Minibinder edits against a phage XkdN-like protein

The target is a phage XkdN-like protein from Bacillota, and the chain shown may be one domain of it. Its binding site is mostly helical, with contributions from strands and loops, and mixes aromatic, aliphatic and charged side chains.

Target sequence: MDMKMFLKGKAQNLPEVETIITERYLDENGKAIPFKFKAIPSKMIDEIKRDCTKNIYHKGQKIEKFDQERFVAKVAVETTTFPNFKDGELLESYSCVDPVDLAHEILSLPGEYTTWVEEAFKTNGFDDKFEDLVADAKN

Starting binder, a 66-residue minibinder: HLTPRERRERDVRIERLYREADEAFAVWVRSDDPGNPHHYTHAEQPDLLAKALAISRAALRERAKQ

This is the structural model for those sequences.
Amino acid sequence: MDMKMFLKGKAQNLPEVETIITERYLDENGKAIPFKFKAIPSKMIDEIKRDCTKNIYHKGQKIEKFDQERFVAKVAVETTTFPNFKDGELLESYSCVDPVDLAHEILSLPGEYTTWVEEAFKTNGFDDKFEDLVADAKN
Amino acid sequence: HLTPRERRERDVRIERLYREADEAFAVWVRSDDPGNPHHYTHAEQPDLLAKALAISRAALRERAKQ
């Protein structure tokens, strides 16, 4: 039995997906510029999980605090291959250091931001299988 | 356009969804901790994340209502 197709470099490339998130940025022909997305490895999601988890000490007790809004934003940033929210020129244009802040500036309308997050997580395989549970919670 | 009453009602729903998402994310974050009294399998852990994300996305959809 030959395992050579599992050697490093043999895996097929993940597909890149294009989606219109907003119509506020137009190309030379006046057409909306699509965003591009590519799924990220599970290892990167684990790294972002740790980056968004803080240990807060209160009366000598360790309390883990998770920043869910930052987690969601960072995963969406890493999943987005275009535009590059880590681009130095873009960051300077908006007076941002943090790519998450840049994403909020570029996608400053709540509908744009929500659509962006939805498409990024859809690209990572997080479909809507739990939407029924959320609908019940609204009742 | 939401009326002032509708906006207040939306804000209440957003706050509840945020608290529920916090709880769901906390379950997921602790799911791989060997000190956790509730033992989650490797197969269960992705579902915990997906549930937390669904709640978080619902809060974002409520925020998008203007």
């Amino acid at each position: 039995m030959d395992m050579k197709m599992f050697l490093k470099g043999k895996a097929q490339n993940l597909p890149e997906v294009e989606t219109i998130i907003t119509e506020r940025y137009l190309d030379e022909n006046g057409k909306a510029i699509p965003f591009k997305f590519k799924a990220i490895p599970s290892k990167m999601i684990d790294e972002i999980k740790r980056d968004c988890t803080k240990n807060i000490y209160h009366k000598g007790q360790k309390i883990e605090k998770f920043d869910q809004e930052r987690f969601v934003a960072k995963v969406a940033v890493e999943t987005t291959t275009f535009p590059n929210f880590k681009d130095g020129e873009l960051l300077e244009s908006y007076s941002c250091v943090d790519p998450v802040d840049l994403a909020h500036e570029i996608l400053s309308l709540p509908g744009e931001y929500t659509t962006w997050v939805e498409e990024a997580f859809k690209t990572n395989g997080f479909d809507d299988k739990f939407e029924d549970l959320v609908a019940d919670a609204k009742n | 356009h939401l009326t002032p009453r509708e906006r207040r009602e939306r804000d209440v729903r957003i706050e509840r969804l945020y608290r529920e998402a916090d709880e769901a994310f906390a379950v997921w974050v602790r799911s791989d901790d060997p000190g956790n009294p509730h033992h989650y399998t490797h197969a269960e852990q992705p579902d915990l994340l997906a549930k937390a994300l669904a709640i978080s996305r619902a809060a974002l959809r409520e925020r998008a209502k203007q």

Nothing here rests on binding measurements: every structure and effect is a prediction. The binder meets the target mainly through two helices. Helix 1 lies along target Lys49, Phe66, Gln68 and Phe71, while helix 2 runs from target Phe126 and Phe130 past Glu118 to Pro110. Edits always refer to the binder. Each mutant is built on, and compared with, the best design so far, called the reference.

1. K51E/R57W/Q66A gives a large predicted loss. In helix 2, Lys51 rests against target Phe130, whereas glutamate only grazes target Leu133. Arg57, in the same helix, forms salt bridges with target Glu118 and Asp128 and a hydrogen bond to the Phe126 backbone. Tryptophan trades these for packing against target Val72, Val117, Glu118, Phe121 and Phe130. Terminal residue 66 has little contact in either form. Binder Asp47 and Ala50 also leave target Phe130, so the bulky ring may shift the helix, though the edits cannot be separated.

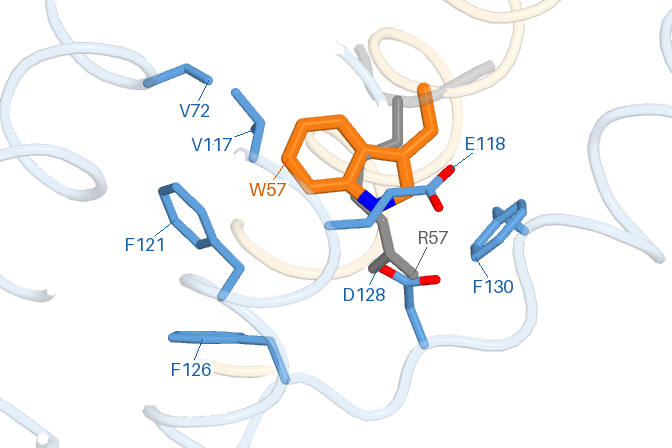
R57W beside target Val117, Glu118, Phe121 and Phe130, with the old side chain gray, the new one orange and target residues blue. Throughout, dashed lines are the polar contacts of just the one model drawn; some don't hold up in repeat predictions, and the text doesn't count them.

2. With R16K/R57K/L60E, predicted affinity is far lower. Position 16 in helix 1 loses its hydrogen bond to the backbone of target Ala137. Lys57 still forms salt bridges, now with target Asp128 and Glu131. Leu60 in helix 2 nestles among target Tyr113, Thr114 and Val117, but glutamate abandons them and sits near target Glu69. Exchanging nonpolar packing for like-charge repulsion plausibly contributes to the loss.

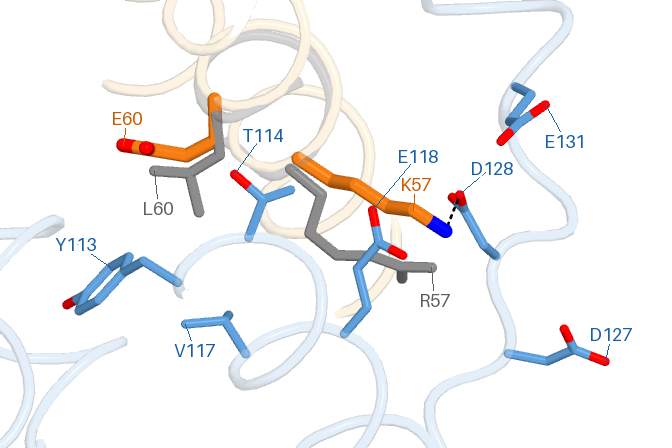
R57K and L60E with target Tyr113, Thr114, Val117, Glu118, Asp128 and Glu131.

3. W28Q/R30N/R57K is predicted to be severely damaging. The mutant cannot be placed reliably on the target, so its contacts are unknown. In the reference, Trp28 of helix 1 covers target Lys49, Phe66 and Phe71, nearby Arg30 only brushes target Glu64, and Arg57 makes its salt bridges. Glutamine cannot supply tryptophan's broad nonpolar face, which makes W28Q a reasonable but unproven suspect.

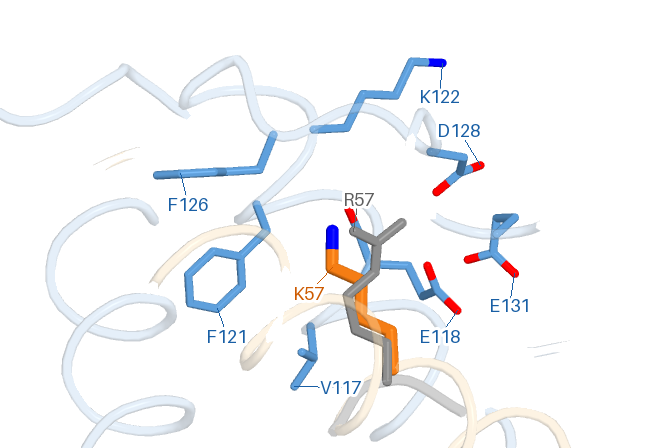
R57K, laid onto the reference pose, near target Glu118, Phe126, Asp128 and Glu131.

4. L60H is computed to be strongly unfavorable. Histidine keeps the packing and backbone hydrogen bond with target Thr114 and adds a hydrogen bond to target Glu69, but it lets go of target Tyr113 and Val117. Binder Arg57 also switches its salt bridge from target Glu118 to Glu131. This single edit suggests that a new polar bond does not repay the loss of leucine's nonpolar fit.

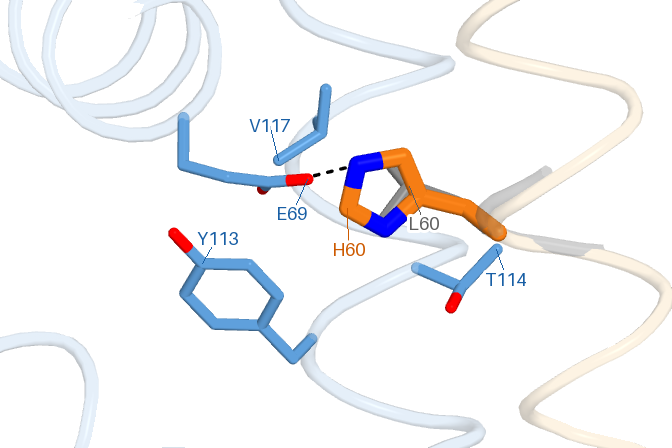
L60H with target Glu69, Tyr113, Thr114 and Val117.

5. For F25W/A54E/E62L, the predicted loss is large. In helix 1, tryptophan retains Phe25's contacts with target Phe66, Gln68 and Phe71, and adds Val72 and a hydrogen bond to Gln68. In helix 2, Glu54 puts a charge against target Phe130, where alanine sat, and Leu62 gives up a salt bridge to target Lys138. Binder Arg16 and Tyr18 lose their hydrogen bonds to the target as well. Any of these changes could outweigh the extra contact at position 25.

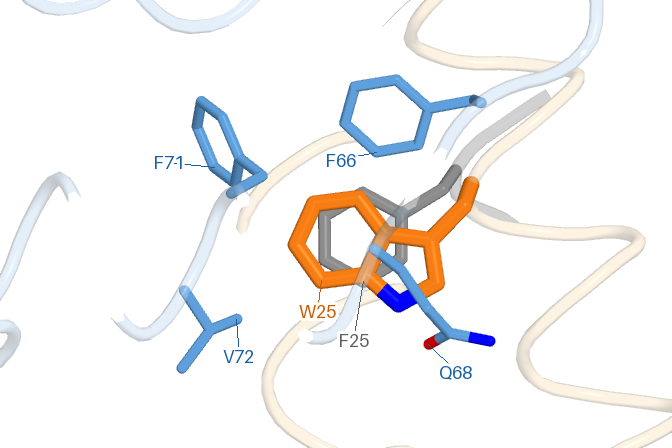
F25W among target Phe66, Gln68, Phe71 and Val72.

6. R57Y is predicted to be tolerated, with about no change in affinity, and is not kept. Tyrosine drops arginine's salt bridges but hydrogen-bonds to target Glu118 and lies against Thr114, Phe130 and Val134. Binder Ala54 and Ile55 gain target Leu133 and Ala137, while binder Asp47 and Ala50 lose contacts. Position 57 apparently needs no positive charge if packing takes its place.

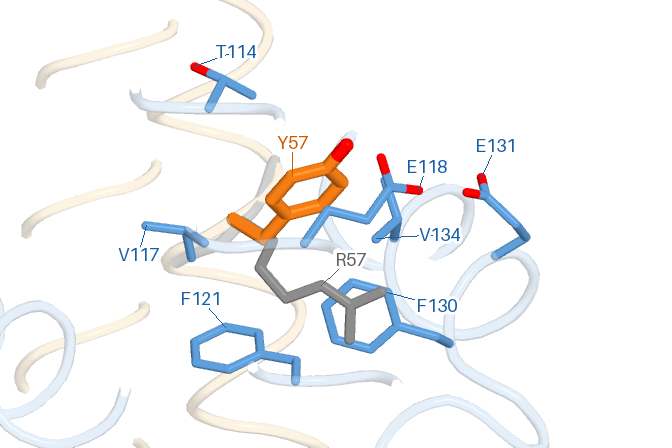
R57Y with target Thr114, Glu118, Phe130 and Val134.

7. Predicted affinity is lower for A21Q/V29I/A50L. In helix 1, Gln21 makes fuller contact with target Gln68 than alanine does. Ile29 still touches target Lys49 and Phe66, but without valine's backbone hydrogen bond to Lys49. In helix 2, Leu50 keeps target Phe126 and loses Phe130, and elsewhere binder Tyr18 loses its hold on target Gln68 and Glu69. Three larger side chains may together disturb how the helices settle.

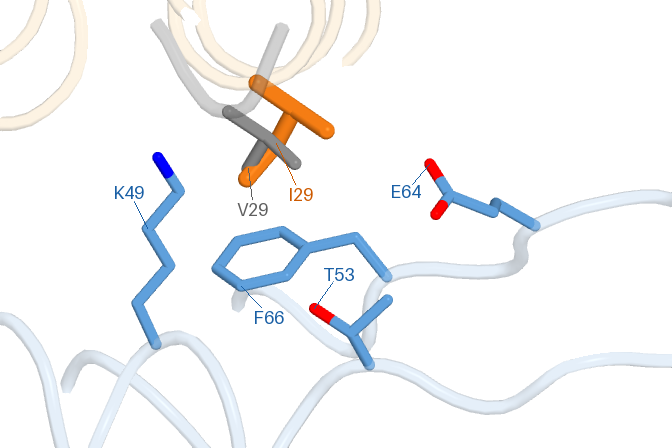
V29I near target Lys49, Thr53, Glu64 and Phe66.

8. L49F is predicted to be highly damaging. Early in helix 2, phenylalanine meets the same target rings as leucine, Phe71 and Phe126. The losses appear in helix 1, where binder Tyr18 and Asp22 no longer hydrogen-bond to target Gln68, nor binder Val29 to target Lys49. The larger, rigid ring probably acts as a wedge that displaces the neighboring helix.

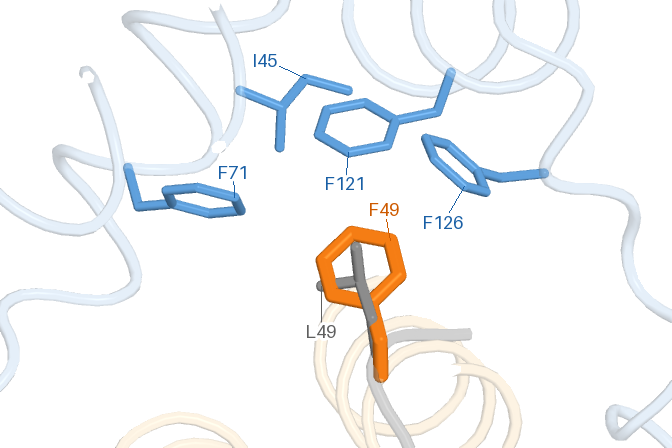
L49F among target Ile45, Phe71, Phe121 and Phe126.

9. A54G brings a large predicted loss. Ala54 sets its methyl group against target Phe130, and without it no trustworthy binding mode emerges. Glycine both removes that contact and tends to destabilize helices, and either effect could be responsible in the middle of helix 2.

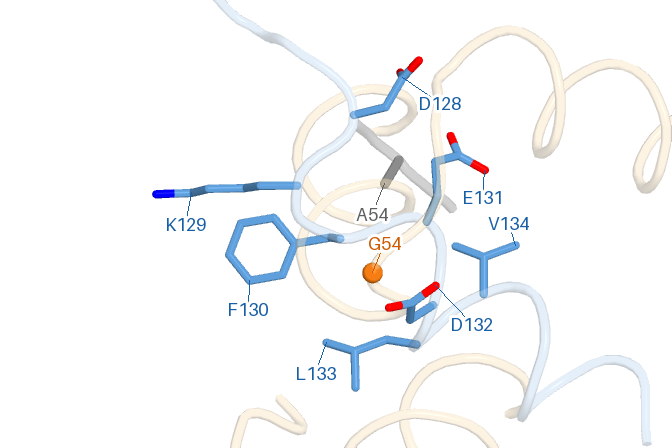
A54G, laid onto the reference pose, near target Phe130, Leu133 and Val134.

10. R57L is predicted to be advantageous, and this mutant becomes the reference. Leucine gives up arginine's polar bonds and lies against target Glu118, Phe130 and Val134. Binder Ala54 now reaches target Leu133 and Val134, and binder Arg61 also meets Val134, although binder Asp47 and Ala50 lose contacts. A compact, helix-friendly nonpolar residue seems to let helix 2 sit closely on this hydrophobic stretch. Tyrosine makes similar contacts without a gain, perhaps because of its bulk.

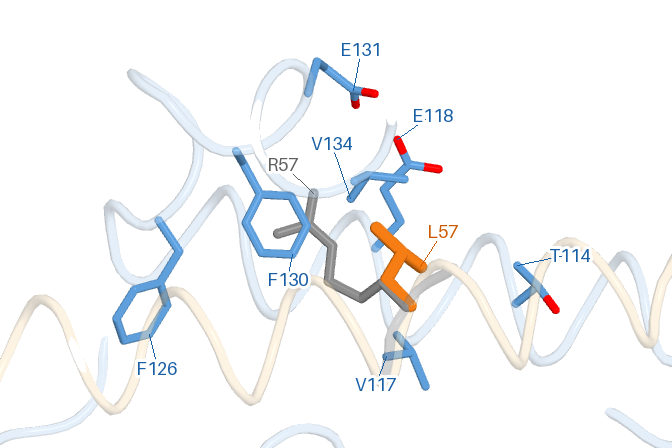
R57L with target Glu118, Phe126, Phe130 and Val134.

11. With W28Y, predicted affinity is lower. In the current reference, Trp28 spans target Ile45, Lys49, Phe66 and Phe71, while tyrosine retains only Lys49. An aromatic ring alone is apparently not enough, and this part of the site seems to need the breadth of tryptophan's two fused rings.

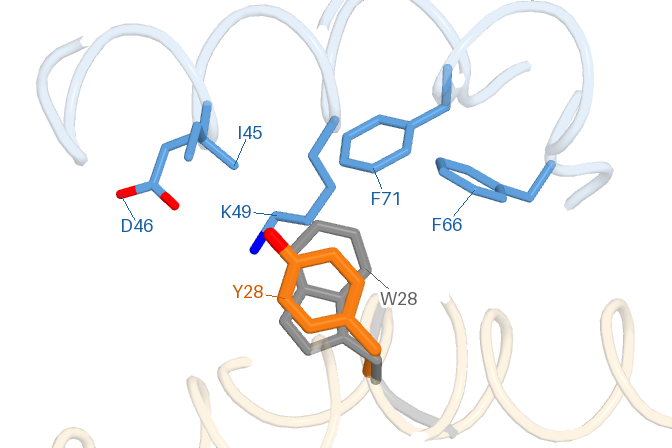
W28Y with target Ile45, Lys49, Phe66 and Phe71.

12. D22E is computed to be roughly neutral and is not carried forward. Asp22 in helix 1 hydrogen-bonds to target Gln68, and the glutamate mutant keeps a link to it through a backbone hydrogen bond. Binder Ala54 and Leu57 lose target Val134, and binder Arg61 loses its salt bridge to target Glu131, with little overall effect. Either acid appears to serve here.

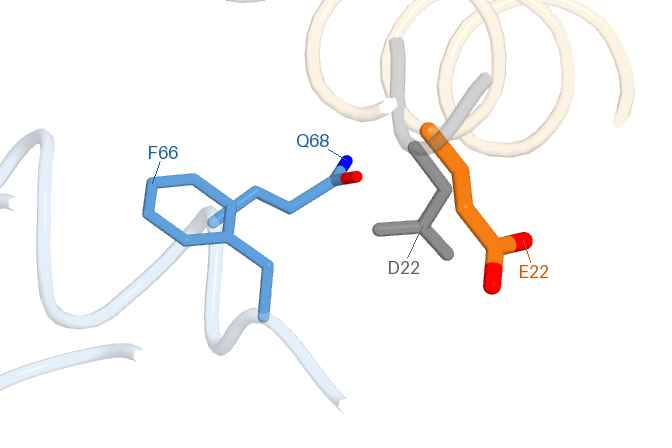
D22E beside target Phe66 and Gln68.

13. A50I is predicted to be tolerated, with no clear gain, so alanine stays. Both side chains merely skim target Phe126, Phe130 and Leu133. With helix 2 seated as it now is, position 50 seems to lie at the edge of the interface, where added bulk finds little to grip.

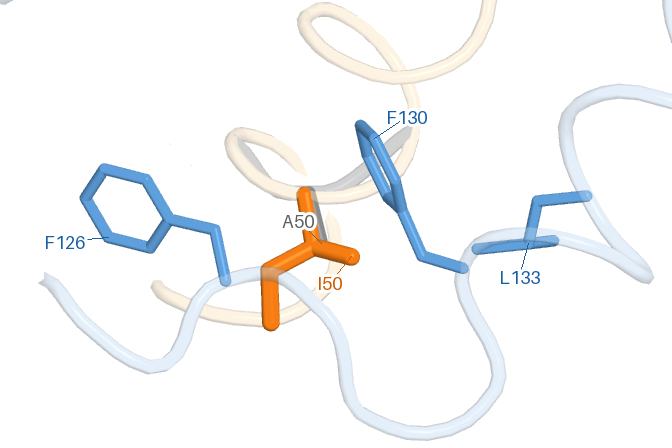
A50I near target Phe126, Phe130 and Leu133.

14. L49F/A54R/K65E is computed to be very unfavorable. Phe49 adds target Phe121 to its contacts, but binder Tyr18 and Asp22 again lose their hydrogen bonds to target Gln68. Arg54 gains a salt bridge with target Asp128 and loses Val134. Near the binder's C-terminus, Glu65 removes a like-charge approach to target Lys138. These seemingly helpful charge changes do not rescue the mutant, and mutant 8 suggests that L49F could account for much of the loss.

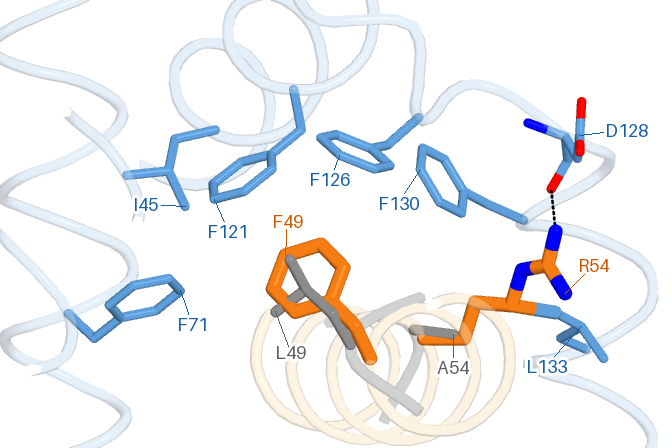
A54R and L49F with target Phe71, Phe121, Phe126, Asp128, Phe130 and Leu133.

15. A64G results in a predicted loss. At the end of helix 2, alanine rests on target Pro110, which glycine hardly reaches. As at position 54, a single methyl group appears to matter, whether through packing or through support for the helix.

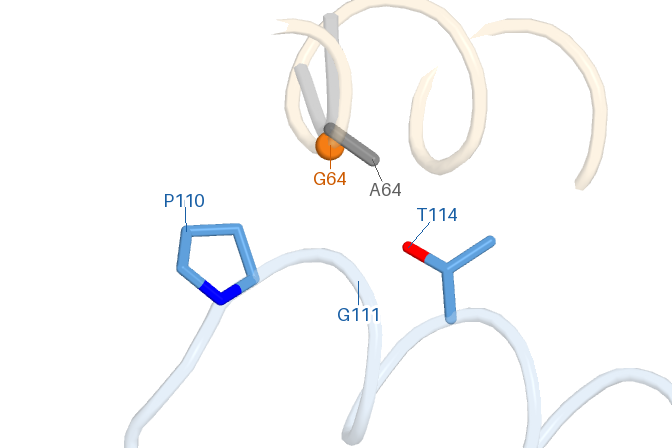
A64G next to target Pro110, Gly111 and Thr114.

16. Predicted affinity is higher for Y18H/P46Q/S56A, which becomes the reference. In helix 1, histidine keeps Tyr18's backbone hydrogen bond to target Gln68 and adds packing against Gln68 and Glu69. In helix 2, Gln46 comes lightly against target Phe126, where proline has no lasting contact. Ala56 gives up serine's hydrogen bond to target Gln68 and only brushes Gln68 and Val72. A closer fit at position 18 or alanine's preference for helices could explain the gain, but no edit is isolated.

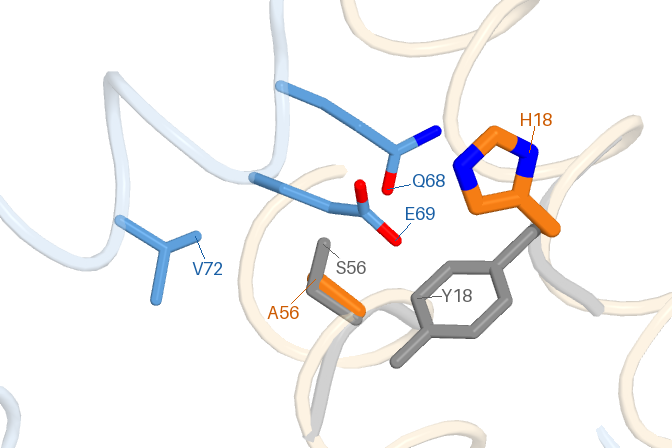
Y18H and S56A with target Gln68, Glu69 and Val72.

17. L57I/L60F/R63Q, all in helix 2, is predicted to be very damaging. Ile57 keeps leucine's contacts and also reaches target Val134. Phe60 stays with target Tyr113 and Thr114 but exchanges Val117 for Val72, and Gln63 forfeits arginine's salt bridge to target Glu69. Binder His18 comes away from target Gln68, and binder Trp28 from target Ile45. A poorly fitting ring at position 60 would agree with the histidine result, though the lost salt bridge and isoleucine's branching may also count.

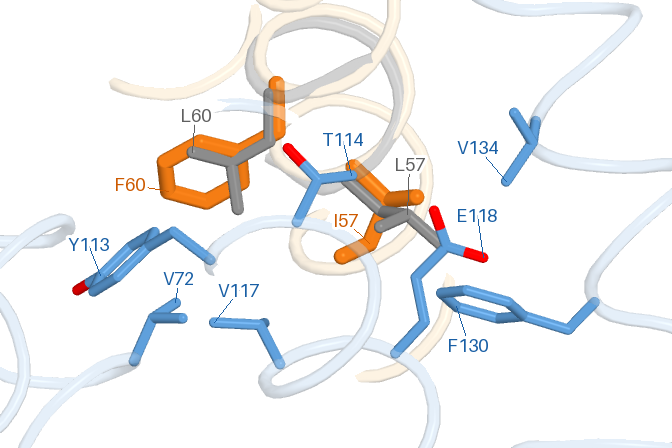
L60F and L57I with target Val72, Tyr113, Thr114, Val117, Phe130 and Val134.

The best design overall is mutant 16, which carries Y18H/P46Q/S56A/R57L relative to the start. Its predicted affinity is far higher than that of the starting binder, and its interface is modelled with confidence.

Final binder: HLTPRERRERDVRIERLHREADEAFAVWVRSDDPGNPHHYTHAEQQDLLAKALAIALAALRERAKQ

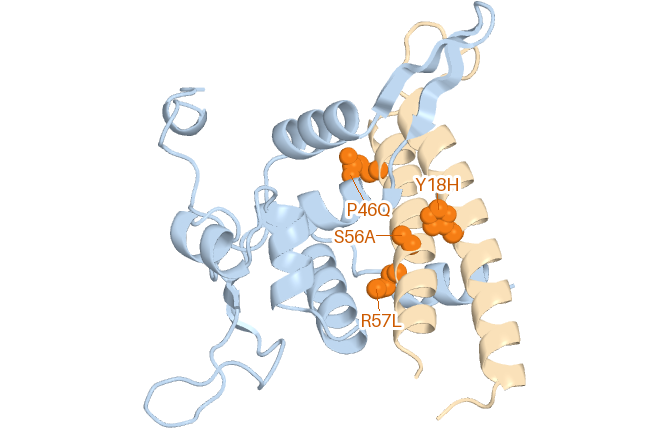
The final complex, with the target pale blue, the binder pale orange and side chains that differ from the start as orange spheres.

Against this target, the predictions favor closely fitted nonpolar side chains on both binder helices. On helix 1, Phe25, Trp28 and Val29 together cover target Ile45, Lys49, Phe66 and Phe71, and tryptophan is preferred to tyrosine at position 28. On helix 2, the favored pattern is leucine at 49 against target Phe71 and Phe126, at 57 against Glu118 and Phe130, and at 60 against Tyr113, Thr114 and Val117. Binder Leu53, never edited, lies among target Phe121, Phe126 and Phe130. Alanine suits position 54, facing target Phe130, Leu133 and Val134, and position 64, facing target Pro110.

Polar contacts border this core. Binder His18 and an acid at position 22 engage target Gln68, and binder Arg16 bonds to the target backbone at Ala137 and Lys138. Salt bridges join binder Asp32 to target Lys49, binder Arg61 to target Glu118 and Glu131, and binder Arg63 to target Glu69, though none is tested alone. The predictions argue against phenylalanine at 49, histidine at 60, and glycine at 54 or 64. Charged residues at 54 and glutamate or phenylalanine at 60 also look risky, but appear only alongside other edits. Extra contacts at one position tend not to help when helix 1 loses its hold on target Gln68.